The target is a bacterial DUF1858 domain-containing protein: MKSSRLSPQMSVADVLERWPELIPTFLEHRMACVGCSMAAFETLQDAARIYGIHPVRFLEELEAHLPPEEPSGG

The starting binder is a nanobody, numbered sequentially along its chain: QVQLQESGGGLVQAGGSLRLSCAASGSTSGLYRYGWYRQAPGKQRELVAVIRGDRTGYADSVKGRFTISRDNAKNTVYLQMDSLRPEDTAVYYCNALDYSEYGKAYWGQGTQVTVSS

Folding the sequences together gives this model.
Amino acid sequence: MKSSRLSPQMSVADVLERWPELIPTFLEHRMACVGCSMAAFETLQDAARIYGIHPVRFLEELEAHLPPEEPSGG
Amino acid sequence: QVQLQESGGGLVQAGGSLRLSCAASGSTSGLYRYGWYRQAPGKQRELVAVIRGDRTGYADSVKGRFTISRDNAKNTVYLQMDSLRPEDTAVYYCNALDYSEYGKAYWGQGTQVTVSS
Repeated sequence: MKSSRLSPQMSVADVLERWPELIPTFLEHRMACVGCSMAAFETLQDAARIYGIHPVRFLEELEAHLPPEEPSGG
Repeated sequence: QVQLQESGGGLVQAGGSLRLSCAASGSTSGLYRYGWYRQAPGKQRELVAVIRGDRTGYADSVKGRFTISRDNAKNTVYLQMDSLRPEDTAVYYCNALDYSEYGKAYWGQGTQVTVSS
């Protein structure tokens, strides 16, 4: 079973607060929403659409930079 | 299919005001998020203001000076720009998103705003 920790409807603000490791990926795409109050308005899907990135590819790229999921007991 | 048409740009002295309009036409019933962006020569495009339903948001550099609003009857979004500064000089773009899973962002052609000192 494959589970995804990211969904298209998650806000950019929540994602970057949880995983600051993803910040460079957003900056590489020149996304201006990083570190501003409007990041709470933008979802991952909407950010991809606005910047001309295929949403599925963007989420896959972000998931590739996540640390391995801890099984439990954390 | 949505077309966005910006208007209201121009030359203004520092401290002055302009109101930009973004008229949406076509199949507009699915539009749920509008944004105003700006881009100065040699700089990255930046998000200036966003409206999503009843909620509005602003870049820190324009808070208190710019106001985004929407007239649903006219399918038009406005950007009221007060207390303009030379650093607000840019091409301003309107953008909109549709609920459609095909996910296209719609962009206007842009309107130039030039603020002279």

All structures and binding effects here are computed, not measured.

When Arg52Met/Leu97Glu/Gly103Leu is introduced into the starting nanobody, our first reference, predicted binding weakens. In the reference, Arg52 of CDR2 forms a salt bridge with target Asp46 and a hydrogen bond to the backbone of target Phe41. In CDR3, Leu97 rests against target Asp46 and Ile50, and the Gly103 backbone hydrogen-bonds to target Arg49. The variant cannot be placed reliably, but removing a positive charge and adding a negative one near an aspartate is plausibly unfavorable.

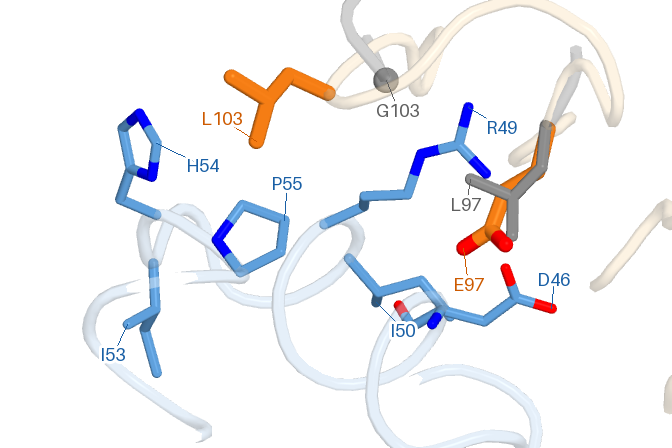
Leu97Glu and Gly103Leu, laid onto the earlier pose near target Asp46, Arg49 and Ile50, with old side chains gray, new ones orange and target residues blue. The close-ups each come from a single predicted structure, whose polar contacts are dashed; the description keeps to bonds found in a majority of the models.

Taken as a set, Arg55Glu/Leu97Phe/Lys104Glu is predicted to disfavor binding. In the reference, binder Arg55 lies against target Phe41, and binder Lys104 grazes target Arg49. Both charges are reversed while position 97 grows bulkier, and without a dependable model we cannot tell which change matters.

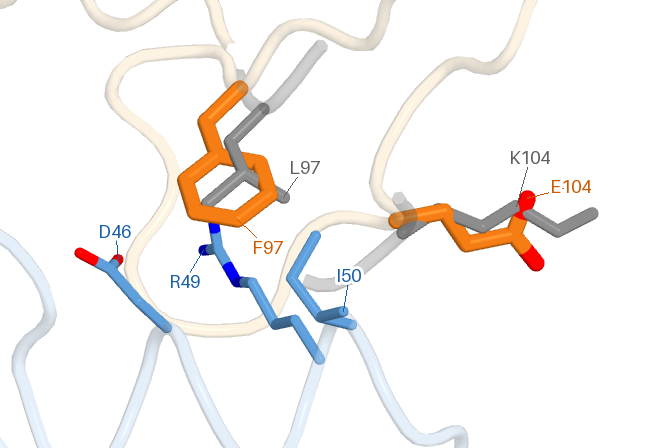
Leu97Phe and Lys104Glu beside target Asp46, Arg49 and Ile50.

Arg52His alone gives what is predicted to be a poorer binder than the reference. No convincing complex emerges. Histidine is shorter than arginine and mostly uncharged, so it probably cannot both reach the backbone of target Phe41 and pair with target Asp46.

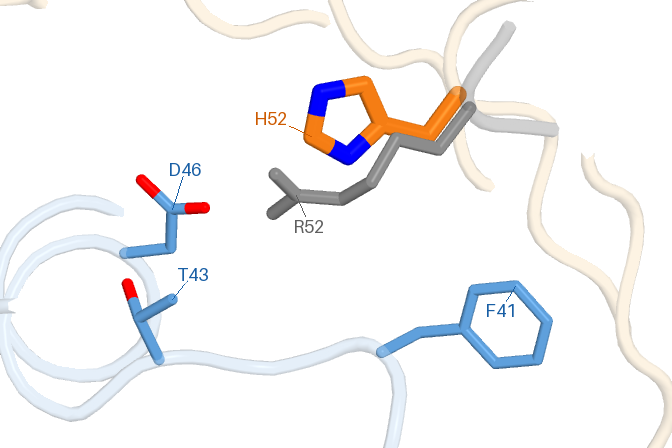
Arg52His with target Phe41, Thr43 and Asp46.

The next step alters the binder by Gly57Pro/Tyr58Val/Tyr99Asp, and its modelled grip tightens greatly. Where Gly57 only brushed target Met38 and Phe41, the proline ring sits against both. Val58 gives up a backbone hydrogen bond to target Ser37, but binder Asp60 gains one, and Asp99 comes just within reach of target Arg49. Nearby contacts rearrange, with binder Val50 and Arg55 leaving target Phe41. Proline may cover this hydrophobic patch while stiffening CDR2, although its share is not isolated. All three mutations pass into the new reference.

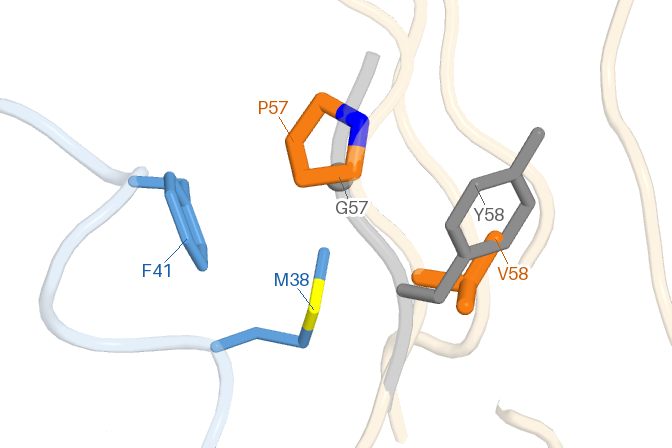
Gly57Pro and Tyr58Val near target Met38 and Phe41, with the old binder laid onto the new pose.

For this binder, Tyr32Arg is predicted to help binding. The CDR1 tyrosine hydrogen-bonded to target Asp46 and Arg49; arginine makes a salt bridge with the former while approaching the like charge of the latter. The attraction seems to outweigh the repulsion, perhaps aided by binder Arg55 returning to target Phe41 and binder Leu97 meeting target Arg49. Arg32 is carried forward.

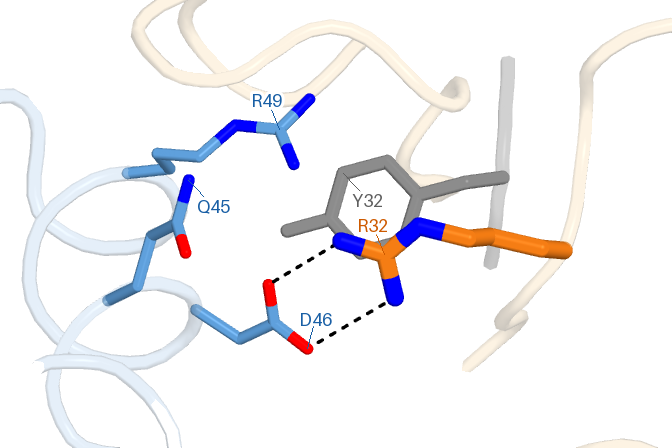
Tyr32Arg with target Gln45, Asp46 and Arg49.

The Leu97Met/Tyr102Phe/Gly103Leu variant, set against this reference, is computed to be a much weaker binder. Met97 keeps the leucine's partners, but Phe102 leaves the surface that tyrosine covered, target His54, Pro55 and Val56. Leu103 loses the backbone hydrogen bond to target Arg49, and binder Ser100 and Glu101 each lose a hydrogen bond too. A side chain in place of glycine may distort the whole loop.

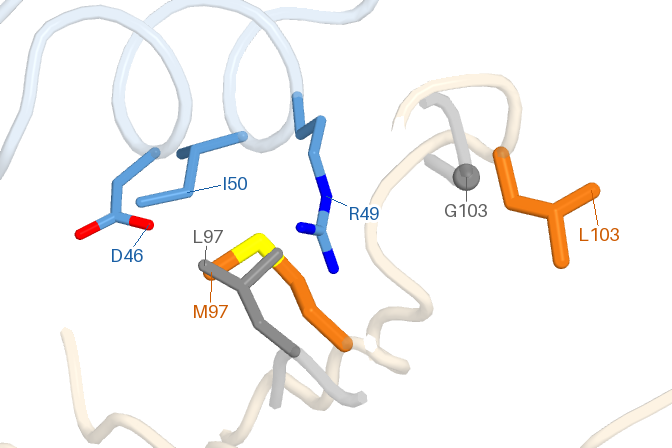
Leu97Met and Gly103Leu beside target Asp46, Arg49 and Ile50.

When Arg32Ile/Arg52His/Gly103Ala enters the reference, predicted binding falls sharply. Both arginines paired with target Asp46, and Arg52 also with target Glu42. Without them the nanobody docks differently: Ile32 has no lasting partner, His52 meets target Ile50 and Tyr51, and Ala103 meets target Ala32. This suggests that the replaced residues together help set its orientation.

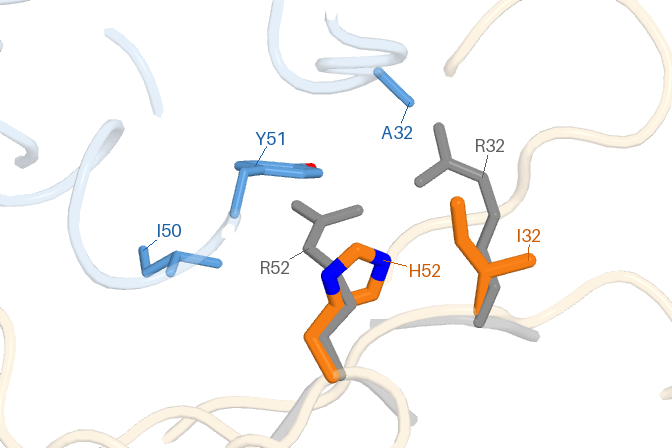
Arg52His and Arg32Ile with target Ala32, Ile50 and Tyr51, the old binder laid onto the new pose.

Taken together, Arg32Gly/Pro57Trp/Tyr102Phe appears in the prediction to disfavor binding strongly. The variant finds no well-defined position. Glycine cannot keep the salt bridge to target Asp46, and tryptophan may be too large for the proline's place on target Met38 and Phe41. Phe102 could also contribute.

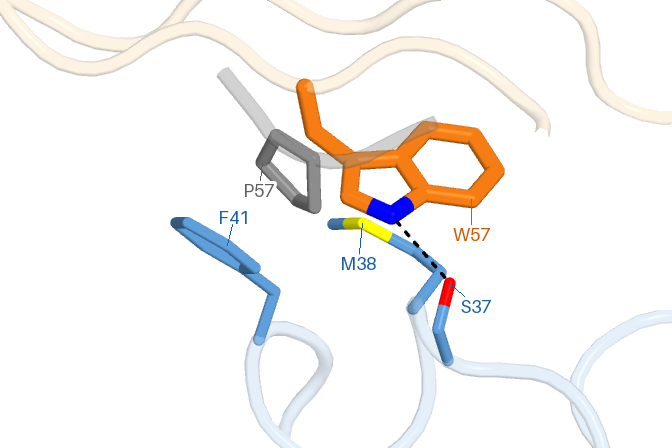
Pro57Trp beside target Ser37, Met38 and Phe41.

With Arg32Tyr/Leu97Asn/Lys104Leu, we have a poorer predicted binder than the reference. Tyr32 recovers its original hydrogen bonds, and Leu104 touches target Gly52 as lysine did. The polar Asn97, however, hardly reaches target Asp46, Arg49 and Ile50, while target Arg49 loses a salt bridge from binder Asp98 and a hydrogen bond from binder Ser100. Leucine's packing may support this polar network.

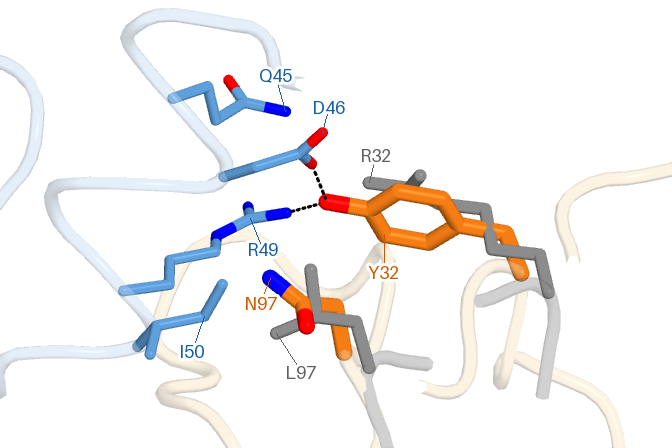
Leu97Asn and Arg32Tyr with target Gln45, Asp46, Arg49 and Ile50.

The binder is next altered by Arg33Trp alone, and its computed grip loosens greatly. The mutation removes the salt bridge to target Glu42 and puts a bulky ring next to binder Arg32. Either could matter in this sequence background, but there is no trustworthy structure to decide the question.

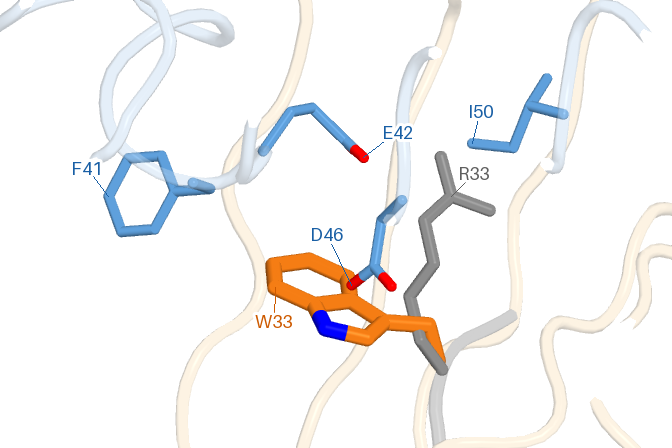
Arg33Trp laid onto the earlier pose, near target Phe41, Glu42, Asp46 and Ile50.

For the same reference, Arg33Asn/Val58Gln/Tyr102Arg is expected to hinder binding severely. Val58 had little contact to lose, whereas Arg33 paired with target Glu42 and Tyr102 covered target His54 to Val56. Those two changes are the likelier causes, though the variant's placement is uncertain.

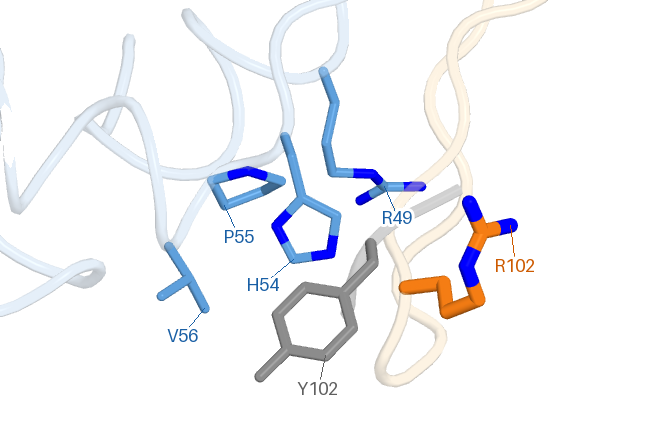
Tyr102Arg laid onto the earlier pose, near target Arg49, His54, Pro55 and Val56.

The Val50Asp/Ser100Gly/Tyr102Met variant is modelled as a weaker binder than the reference. Val50 lay against target Met38, and the charged aspartate only skims this hydrophobic patch. Gly100 keeps the backbone hydrogen bond to target Arg49 but lacks serine's side-chain bond. Met102 holds target Pro55 and Val56 while losing His54. These small losses may add up.

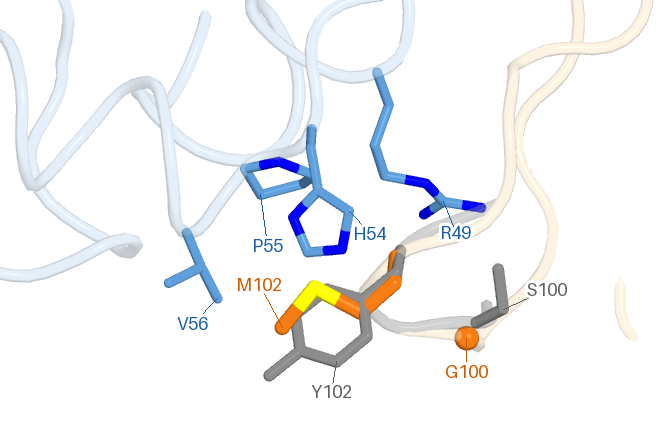
Tyr102Met and Ser100Gly with target Arg49, His54, Pro55 and Val56.

When Arg32Tyr/Arg33Trp/Lys104Tyr is introduced, predicted binding improves. Tyr32 again hydrogen-bonds to target Asp46 and Arg49. Trp33 replaces a salt bridge with packing across target Glu42 and Ile50, and Tyr104 extends the contact at target Gly52 to Ile53. Notice that the tryptophan that was so costly alone is now accommodated. Its effect evidently depends on position 32, position 104 or both, though the contacts do not show how. This variant becomes the reference.

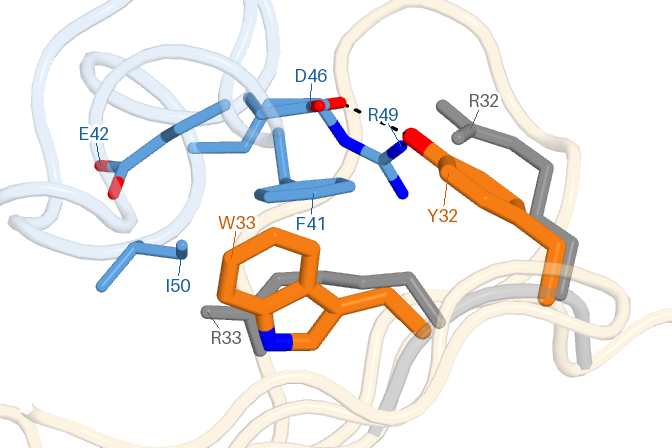
Arg33Trp and Arg32Tyr with target Glu42, Asp46, Arg49 and Ile50.

Taken on its own, Tyr102Arg is predicted to disfavor binding. Arginine makes no stable contact where tyrosine covered target His54, Pro55 and Val56, and the backbone of binder Glu101 loses its hydrogen bond to target Gln45. A flexible cation probably suits this largely nonpolar surface poorly, especially with target Arg49 nearby.

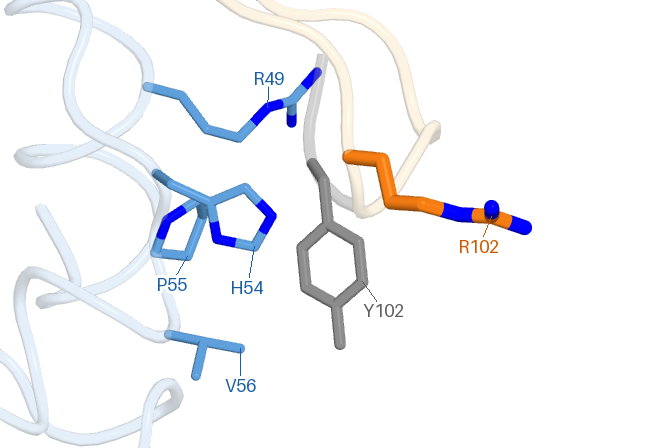
Tyr102Arg beside target Arg49, His54, Pro55 and Val56.

Leu97Ile/Glu101Lys/Gly103Met yields what is expected to be a far poorer binder. Its complex cannot be modelled with confidence. The step alters the leucine that lies against target Asp46, Arg49 and Ile50, along with two residues whose backbones bond to target Gln45 and Arg49. Disturbed CDR3 geometry is again a reasonable guess.

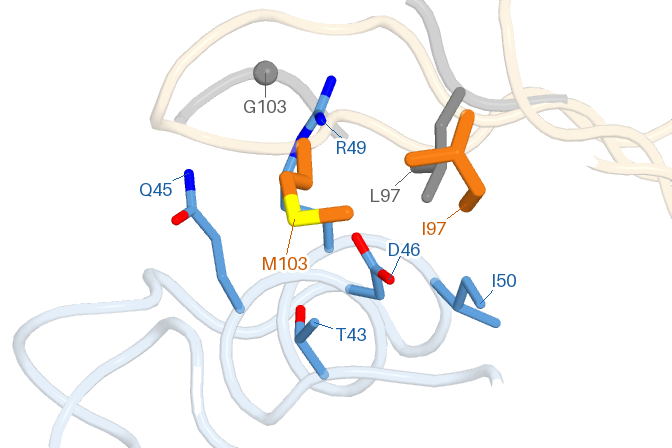
Leu97Ile and Gly103Met laid onto the earlier pose, near target Gln45, Asp46, Arg49 and Ile50.

The binder is altered by Tyr32His/Asn95Asp/Tyr104Arg, and its predicted grip becomes much looser. No clear binding arrangement results. Asn95 only grazed target Ile50, while the tyrosines supplied hydrogen bonds to target Asp46 and Arg49 and packing against target Gly52 and Ile53. Their loss, or the two new charges, could be responsible.

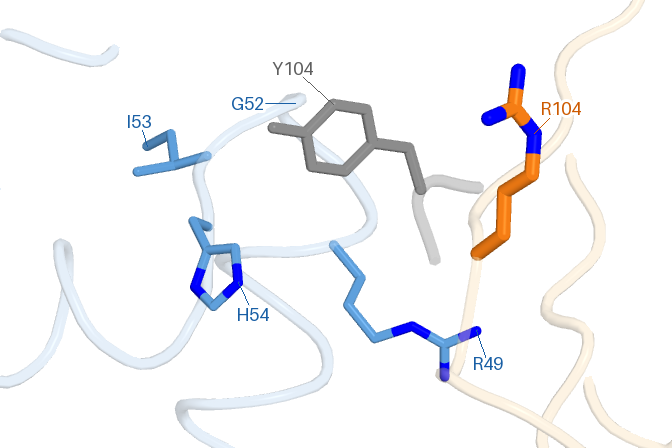
Tyr104Arg laid onto the earlier pose, near target Arg49, Gly52, Ile53 and His54.

For this binder, Pro57Gly/Glu101Tyr/Tyr102Thr is computed to be roughly neutral. All three new residues make only glancing contacts, and binder Ser100 loses its hydrogen bonds to target Arg49. In exchange, binder Trp33 and Val50 reach target Phe41, and binder Leu47 reaches target Cys33, which may compensate. Neither Pro57 nor Tyr102 is therefore indispensable, but the reference stays unchanged.

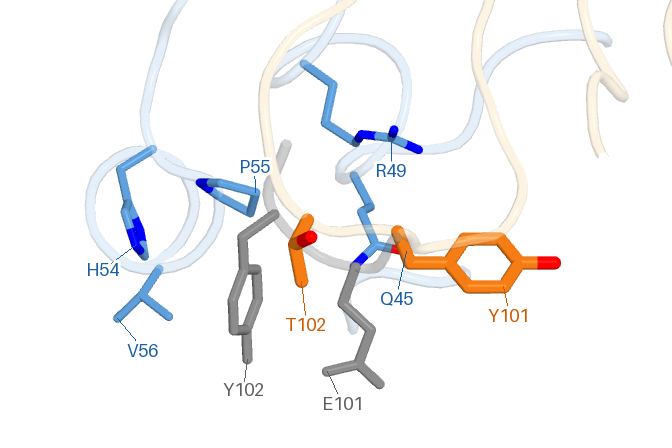
Tyr102Thr and Glu101Tyr with target Gln45, Arg49, His54, Pro55 and Val56.

The best design overall carries Arg33Trp/Gly57Pro/Tyr58Val/Tyr99Asp/Lys104Tyr, has a confidently modelled interface, and is predicted to bind far better than the start: QVQLQESGGGLVQAGGSLRLSCAASGSTSGLYWYGWYRQAPGKQRELVAVIRGDRTPVADSVKGRFTISRDNAKNTVYLQMDSLRPEDTAVYYCNALDDSEYGYAYWGQGTQVTVSS

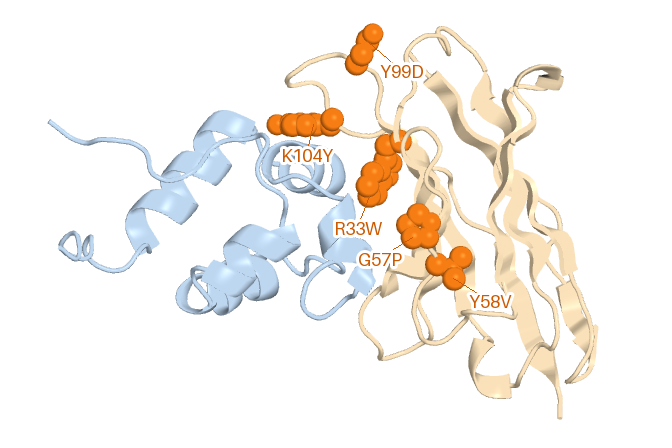
The final complex, with the target pale blue, the binder pale orange and side chains that differ from the start as orange spheres.

What, then, does this target want? At target Asp46, the predictions favor a long cation, binder Arg52, supported by tyrosine or arginine at binder position 32. Target Glu42 accepts either binder Arg33 or, in the company of Tyr32 and Tyr104, Trp33. The hydrophobic patch of target Met38 and Phe41 suits nonpolar partners such as binder Leu47, Val50 and Pro57. Around target Arg49, the favored CDR3 has Leu97 for packing, Asp98 for a salt bridge, and Ser100 and Gly103 for hydrogen bonds, with Tyr104 and the more replaceable Tyr102 covering target Gly52 to Val56.

The predictions argue against histidine at binder position 52, arginine at 102, and tryptophan at 33 without its accompanying mutations. Every variant replacing binder Leu97 or Gly103 also fares worse, as does the one with a charge at position 50, although those mutations always come with others.